A phenylalanine, set on a strand among tyrosines, marked this site on a pentapeptide repeat-containing protein from Bacillales.

The target sequence was: MKDDIIKKLALHKQWIDSIGKTGERLVVDEVDFRSIDVAEYPLDQSRLIASSFDGMNLKDKDLYAAHLYSSTFRSANLENAIFIKSEASYADFSNANLQKTNFVKSSCFETVFVRVDLRKAKLVNALFYQADFRDADLQDADIRDSSFEEVLFRGAQLKGVTGLEEATIRSINIGTVEQPEILAGKEARNWLIQQIHTP

The starting minibinder, of 88 residues, was: DDFDEDDFDPDMPKLGMISKTGRAKVFVPDGALEKVEELPLKLLEHQVKFFEKMKNNPENSEEQKEKIKEYLEALKKRKEEKEEELKQ

Folding the sequences together gives this model.
Amino acid sequence: MKDDIIKKLALHKQWIDSIGKTGERLVVDEVDFRSIDVAEYPLDQSRLIASSFDGMNLKDKDLYAAHLYSSTFRSANLENAIFIKSEASYADFSNANLQKTNFVKSSCFETVFVRVDLRKAKLVNALFYQADFRDADLQDADIRDSSFEEVLFRGAQLKGVTGLEEATIRSINIGTVEQPEILAGKEARNWLIQQIHTP
Amino acid sequence: DDFDEDDFDPDMPKLGMISKTGRAKVFVPDGALEKVEELPLKLLEHQVKFFEKMKNNPENSEEQKEKIKEYLEALKKRKEEKEEELKQ
């Protein structure tokens, strides 16, 4: 099983390097990558559904246009990682280091960002429907052109967030799942303004 | 250089785009039913839960509501099949 995945990683590298002329795109589900060294293998444009990267060092990793549905990155180091145009719905980043990550044009429906470090992340032109940012650190993140609807924000740190004027804020939940406190429209925007300018 | 990210995996359900009203729009694209057999259990679990919430979304056309109901039933059936298989 591990050797089979390493062969697929090598074929994916050929596929990337040849612009699709040789090799084979990485298409895997339900793989535990925690014992597999992926440092020298590209992961962009791959299918990595319901797979585990928990606790791994993935700093600077390129996940451009990767399909990551239901995959987990709990406590992973993803500093500077690239998720441009990725499909990260249902992914779990709980406790991950996501500083300076690039989520431009990503889809994050029901993505779990609980207790993540997202400082200085680019959350630009991305979709956050029912995403969970409870206790996340979003200080100095850029959210312009992104859409937020039914997003959990209880305990999130938002000081220094930029791009609110260009973001679409439909609704946020500043309570709990069990006892929601939904703010919509102007109320949601006003609450965010207050949090962004918190001393 | 002809790779288009939108064409990279065109048969996977796209869960959303920003509508003109700024709302994330959820829909079931053509071909999604045929892909249900290929979905891993955890994704089936997530999608069943998600589409149970979205099945009566008033922003969807009646046609899309019916597609969502049909897709949801296929997801549930496949999820039950995979759960039974894994007990072996």
């Amino acid at each position: 099983m591990k050797d089979d995945i390493i062969k697929k990683l090598a074929l994916h590298k050929q596929w990337i390097d040849s612009i699709g002329k040789t090799g084979e795109r990485l298409v895997v589900d339900e793989v535990d990558f925690r014992s597999i060294d992926v440092a020298e293998y590209p992961l962009d444009q791959s299918r990595l559904i319901a797979s585990s990267f928990d606790g791994m060092n993935l700093k600077d990793k390129d996940l451009y246009a990767a399909h990551l549905y239901s995959s987990t990155f709990r406590s992973a180091n993803l500093e500077n990682a690239i998720f441009i145009k990725s499909e990260a719905s249902y992914a779990d980043f709980s406790n991950a280091n996501l500083q300076k990550t690039n989520f431009v044009k990503s889809s994050c429906f029901e993505t779990v960002f609980v207790r993540v470090d997202l400082r200085k992340a680019k959350l630009v032109n991305a979709l956050f429907y029912q995403a969970d940012f409870r206790d996340a650190d979003l200080q100095d993140a850029d959210i312009r052109d992104s859409s937020f609807e039914e997003v959990l924000f209880r305990g999130a740190q938002l000081k220094g967030v930029t791009g609110l004027e260009e973001a679409t804020i439909r609704s946020i939940n500043i309570g709990t799942v069990e006892q929601p406190e939904i703010l919509a429209g102007k109320e949601a925007r006003n609450w965010l303004i207050q949090q962004i300018h918190t001393p | 250089d002809d790779f288009d990210e939108d064409d990279f995996d065109p048969d996977m359900p796209k869960l959303g785009m920003i509508s003109k009203t700024g709302r994330a729009k959820v829909f079931v694209p053509d071909g999604a039913l045929e892909k249900v057999e290929e979905l891993p259990l955890k994704l089936l679990e997530h999608q069943v839960k998600f589409f149970e919430k979205m099945k009566n979304n008033p922003e969807n056309s009646e046609e899309q509501k019916e597609k969502i109901k049909e897709y949801l039933e296929a997801l549930k059936k496949r999820k039950e099949e995979k759960e039974e298989e894994l007990k072996q």

The binder laid its second helix against target Y69, Y90, F109 and Y129, and two strands near target L127 and S147. All structures, and every gain or loss in binding, were computed rather than measured. Each round altered the template, meaning the best design so far.

Round 1 made L15F and M17F, and the variant was predicted to bind the target better. Both positions lay in the binder's first strand, where residue 15 only grazed target F109 and residue 17 target L127, before and after. Larger rings may have suited this hydrophobic patch, but the contacts did not explain the gain. Both changes entered the template.

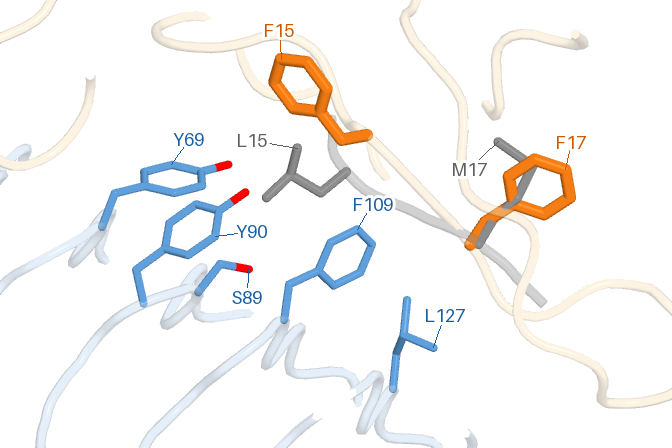
L15F and M17F near target F109 and L127, with old side chains gray, new ones orange and target residues blue. In every panel, a dashed line is a polar contact in that particular model; only those that persist from model to model count as bonds in the text.

With K14N and F15L included in round 2, the binder was expected to underperform the template. Binder K14 had formed a salt bridge with target E87, whereas neutral asparagine found no steady partner. Leucine also gave up the light touch on target F109. Either loss could have mattered, and neither change was kept.

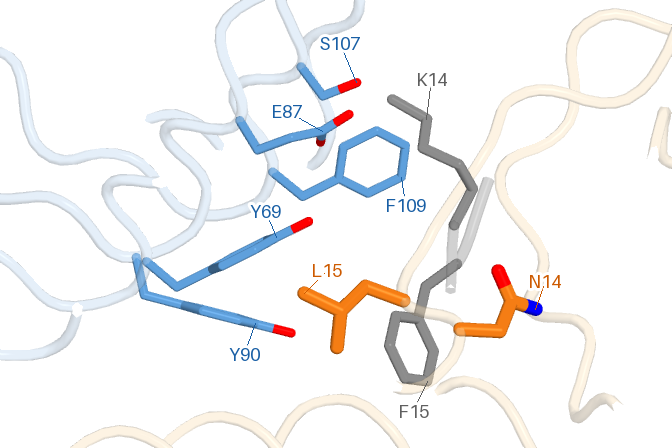
K14N and F15L beside target E87, Y90 and F109.

Put simply, M12F, G16S and R23Y in round 3 made the modelled binder stick less tightly. Loop residue F12 added target H67 to its contact with Y69, and S16 only brushed target F109. In the second strand, tyrosine lost R23's salt bridge to target E149, a plausible cost, although the pose also shifted. The template stood.

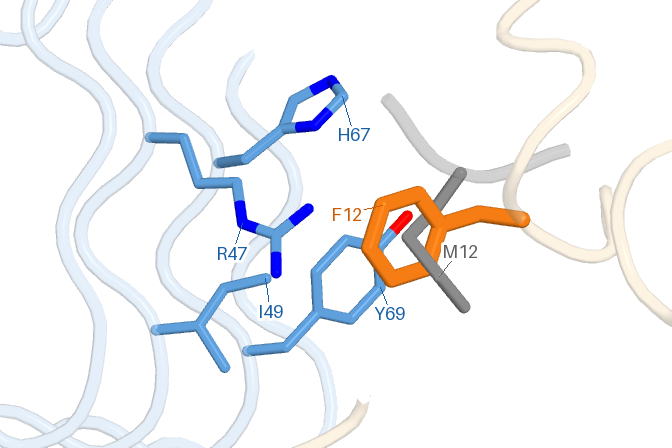
M12F among target R47, I49, H67 and Y69.

Round 4's variant, G22L with K42L, was expected to bind more weakly than the template. L42, in the second helix, settled against target A50 and S70, but position 22 lost its backbone hydrogen bonds to target S147 and T168. Glycine may have allowed a backbone shape or close approach that leucine could not. Both changes were dropped.

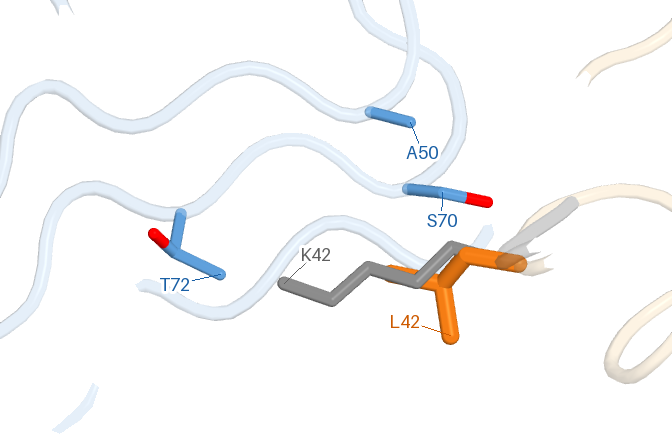
K42L next to target A50, S70 and T72.

When D11H and R23F were made in round 5, predicted recognition of the target deteriorated. Binder loop residue D11 had paired with target R25, and binder R23 with target E149. Histidine held no steady contact and phenylalanine merely skimmed E149, so the loss of these charge pairs probably contributed. Neither was retained.

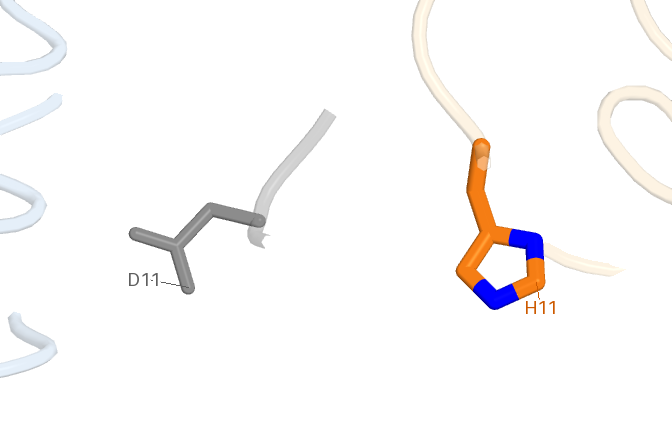
D11H, with the old binder laid onto the new pose and no target residue close enough to draw.

The K53Y variant of round 6 bound far worse, according to the prediction, and was discarded. From the second helix, K53 had made a salt bridge to target E110 and a hydrogen bond to Q130. Tyrosine instead met target Y129 and hydrogen-bonded to E149, and the pose moved. This lone change suggested that a flexible, positive side chain was worth more here than aromatic packing.

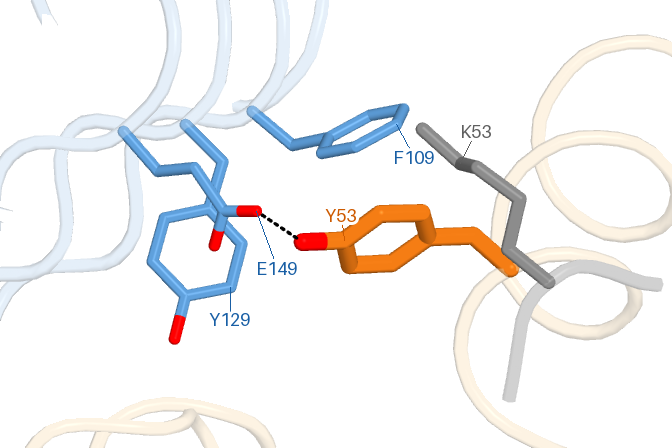
K53Y near target F109, Y129 and E149, with the old binder laid onto the new pose.

As long as it carried round 7's A24S and L43V, the binder was predicted to trail the template. Position 24 lost its backbone hydrogen bond to target S147. In the second helix, valine still touched target I49 and Y69 but no longer reached Y90, perhaps leaving that hydrophobic surface underfilled. The binder shifted, and both changes were set aside.

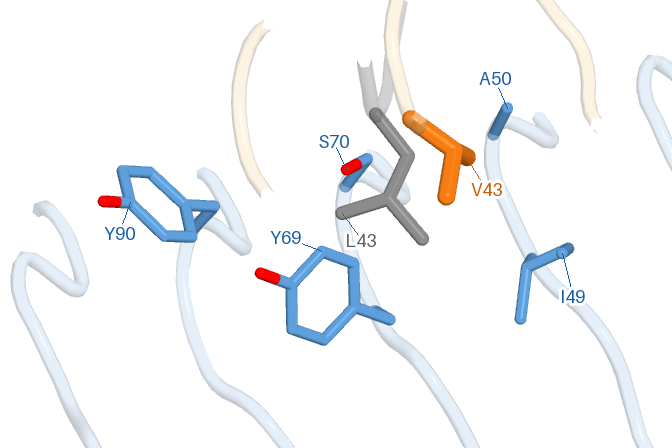
L43V against target I49, Y69 and Y90.

In round 8, P40Y and F50N made the binder's predicted grip far looser. Loop residue P40 had nestled against target D29, E30, I49 and A50, and helix residue F50 against target Y90, F109, E110 and Y129. The variant could not be placed reliably and was abandoned. Crowding by tyrosine or removal of the ring from the aromatic cluster could have been responsible.

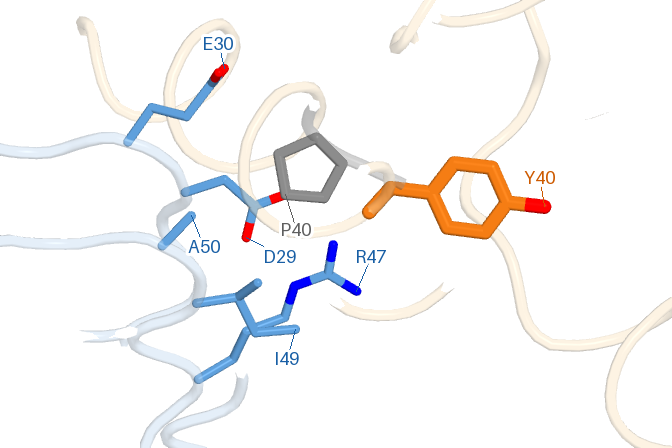
P40Y near target D29, E30, I49 and A50, with the variant laid onto the earlier design's pose.

Compared with the template, round 9's A24F and K53R variant was expected to bind more weakly. Arginine preserved the links to target E110 and Q130, while F24 gained packing on target F109 and Y129 and moved its backbone hydrogen bond from S147 to E149. However, binder G22 lost its bonds to target S147 and T168, so the bulky ring may have disturbed the second strand. The template stayed.

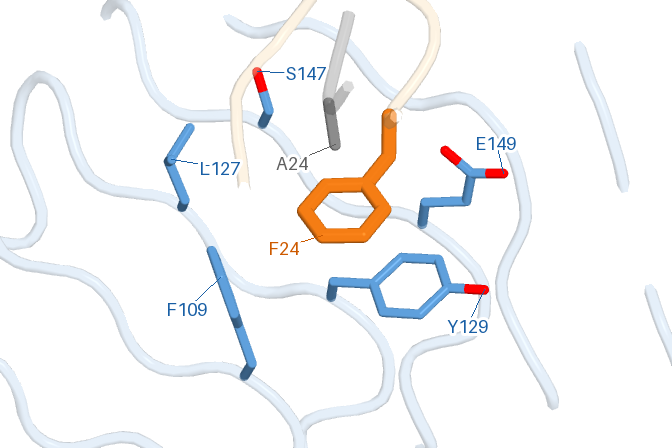
A24F among target F109, Y129, S147 and E149.

Once I18V, L41K and Q47R were made in round 10, computed recognition deteriorated sharply. In the first strand, I18 had rested on target N125, A126, L127 and S147. In the second helix, L41 had grazed target E30 and Q47 had lain against target Y90. No dependable pose emerged, leaving the cause unresolved, and none was kept.

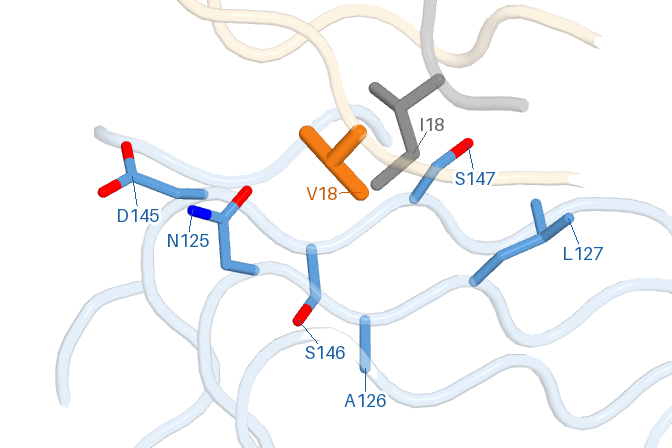
I18V beside target N125, A126, L127 and S147.

Round 11 combined K14H and G22T, and the variant was predicted to bind worse. Histidine replaced the salt bridge to target E87 with a hydrogen bond and added packing on H67. Threonine, like leucine earlier, lost glycine's backbone bonds, and the pose shifted. Weaker charge pairing or added bulk could have hurt, and both changes were left behind.

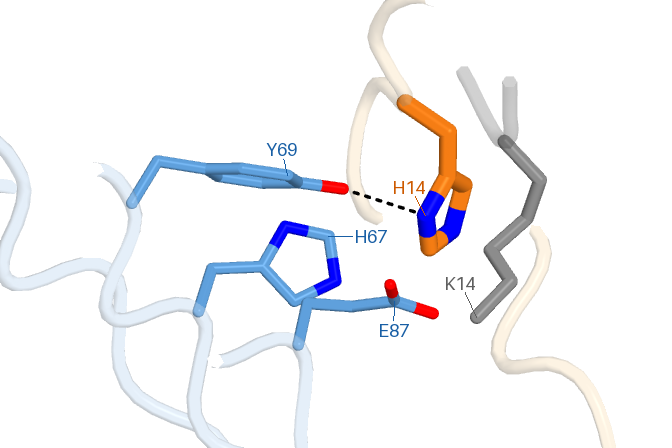
K14H near target H67, Y69 and E87, with the old binder laid onto the new pose.

With E38S included in round 12, the binder was predicted to outbind the template. E38, in the first helix, had made only glancing contact with target D29 and R47. S38 formed a backbone hydrogen bond to that arginine, and binder F15 now packed against target F109. A small, neutral side chain may have eased the approach beside acidic D29. This variant became the template.

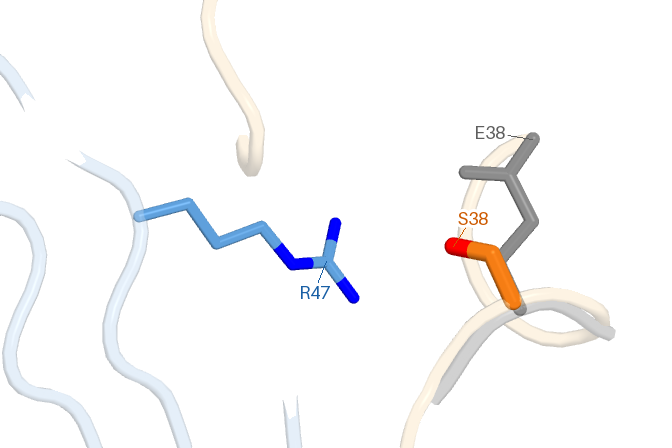
E38S beside target R47.

Round 13's S19P and R23Y, simply put, loosened the binder's modelled hold. Loop position 19 had no steady target contact in either form. Tyrosine removed a positive charge near target R170 and hydrogen-bonded to it, yet binder G22 and A24 lost their backbone bonds to target S147. Either the rigid proline or the new ring may have unsettled the strand, and neither went forward.

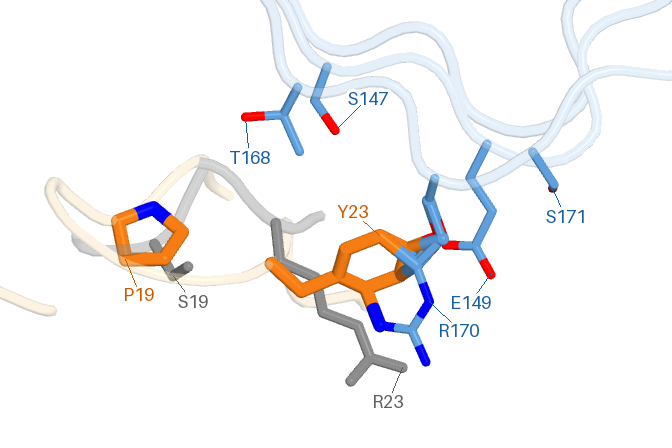
R23Y and S19P near target S147, E149, T168 and R170.

The F15D variant of round 14 was expected to bind far more weakly than the template. Aspartate gave up the packing on target F109 and hydrogen-bonded to Y90 instead, while binder G22 and A24 lost backbone bonds. A charged group, costly to strip of water, was probably a poor substitute for a ring on this aromatic surface. F15 stayed.

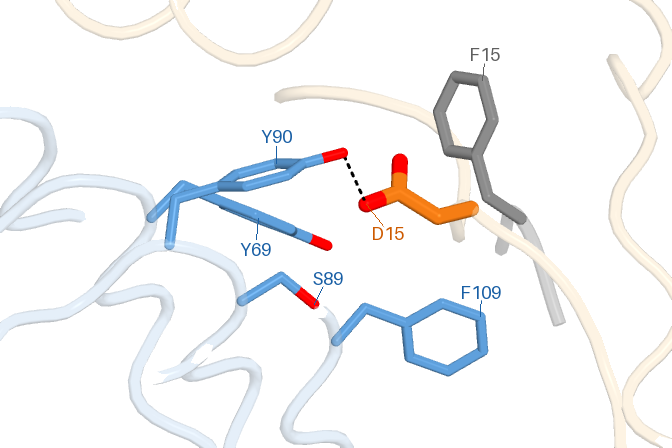
F15D among target Y69, S89, Y90 and F109.

When M12F, I18D and N57R were made in round 15, predicted recognition improved. Where methionine had touched target Y69, F12 spread across R47, I49, H67 and Y69. Loop residue 57 went from brushing target Y129 to a salt bridge with E149, while D18 lost isoleucine's contacts. The pose shifted, bringing binder F17 onto target F109. No change could be credited alone, and M12F had also appeared in round 3's weaker prediction. All three were kept.

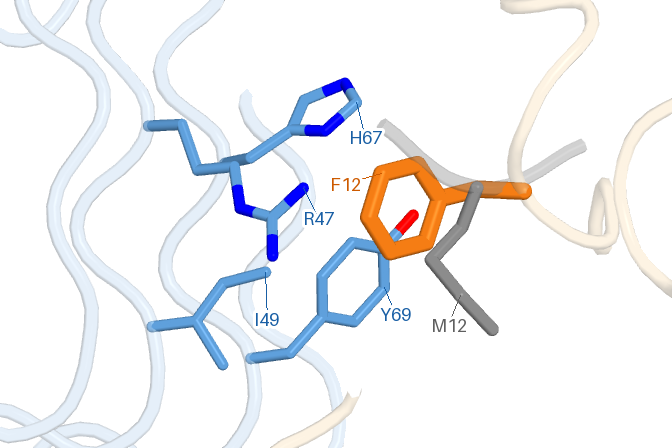
M12F against target R47, I49, H67 and Y69.

The best design overall carried M12F, L15F, M17F, I18D, E38S and N57R, and was predicted to bind far better than the start, with a confidently modelled interface.

Its sequence was: DDFDEDDFDPDFPKFGFDSKTGRAKVFVPDGALEKVESLPLKLLEHQVKFFEKMKNRPENSEEQKEKIKEYLEALKKRKEEKEEELKQ

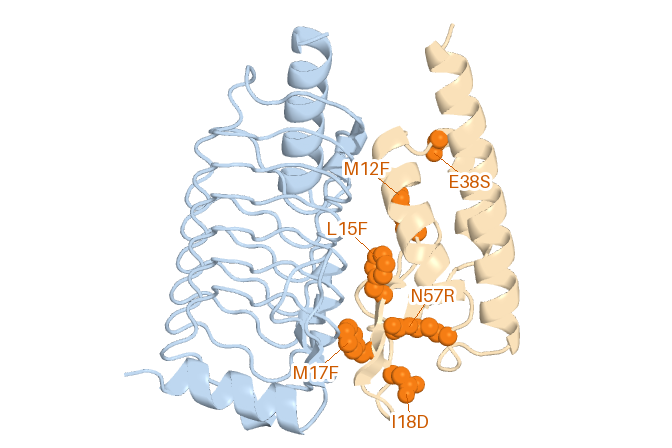
The whole final complex, with the target pale blue, the binder pale orange and side chains that differ from the start as orange spheres.

The predictions favored aromatic cover for the target's hydrophobic face: binder F12 over target H67 and Y69, F15 and F17 around target F109, and F50 among target Y90, F109 and Y129. Binder P40 and L43 completed the packing near target I49. Of these positions, only 15 was tested alone. The predictions also favored a small, neutral serine at binder position 38 and positive side chains facing the target's acids, most clearly K53 at target E110, with R23 and R57 at target E149.

They disfavored aspartate at binder position 15 and tyrosine at 53. Less certainly, since these came in combinations, they argued against replacing G22 or K14, putting rings at 23, enlarging A24 or P40, and shrinking L43 or F50. New contacts often failed to pay off when established salt bridges or aromatic packing were lost along the way.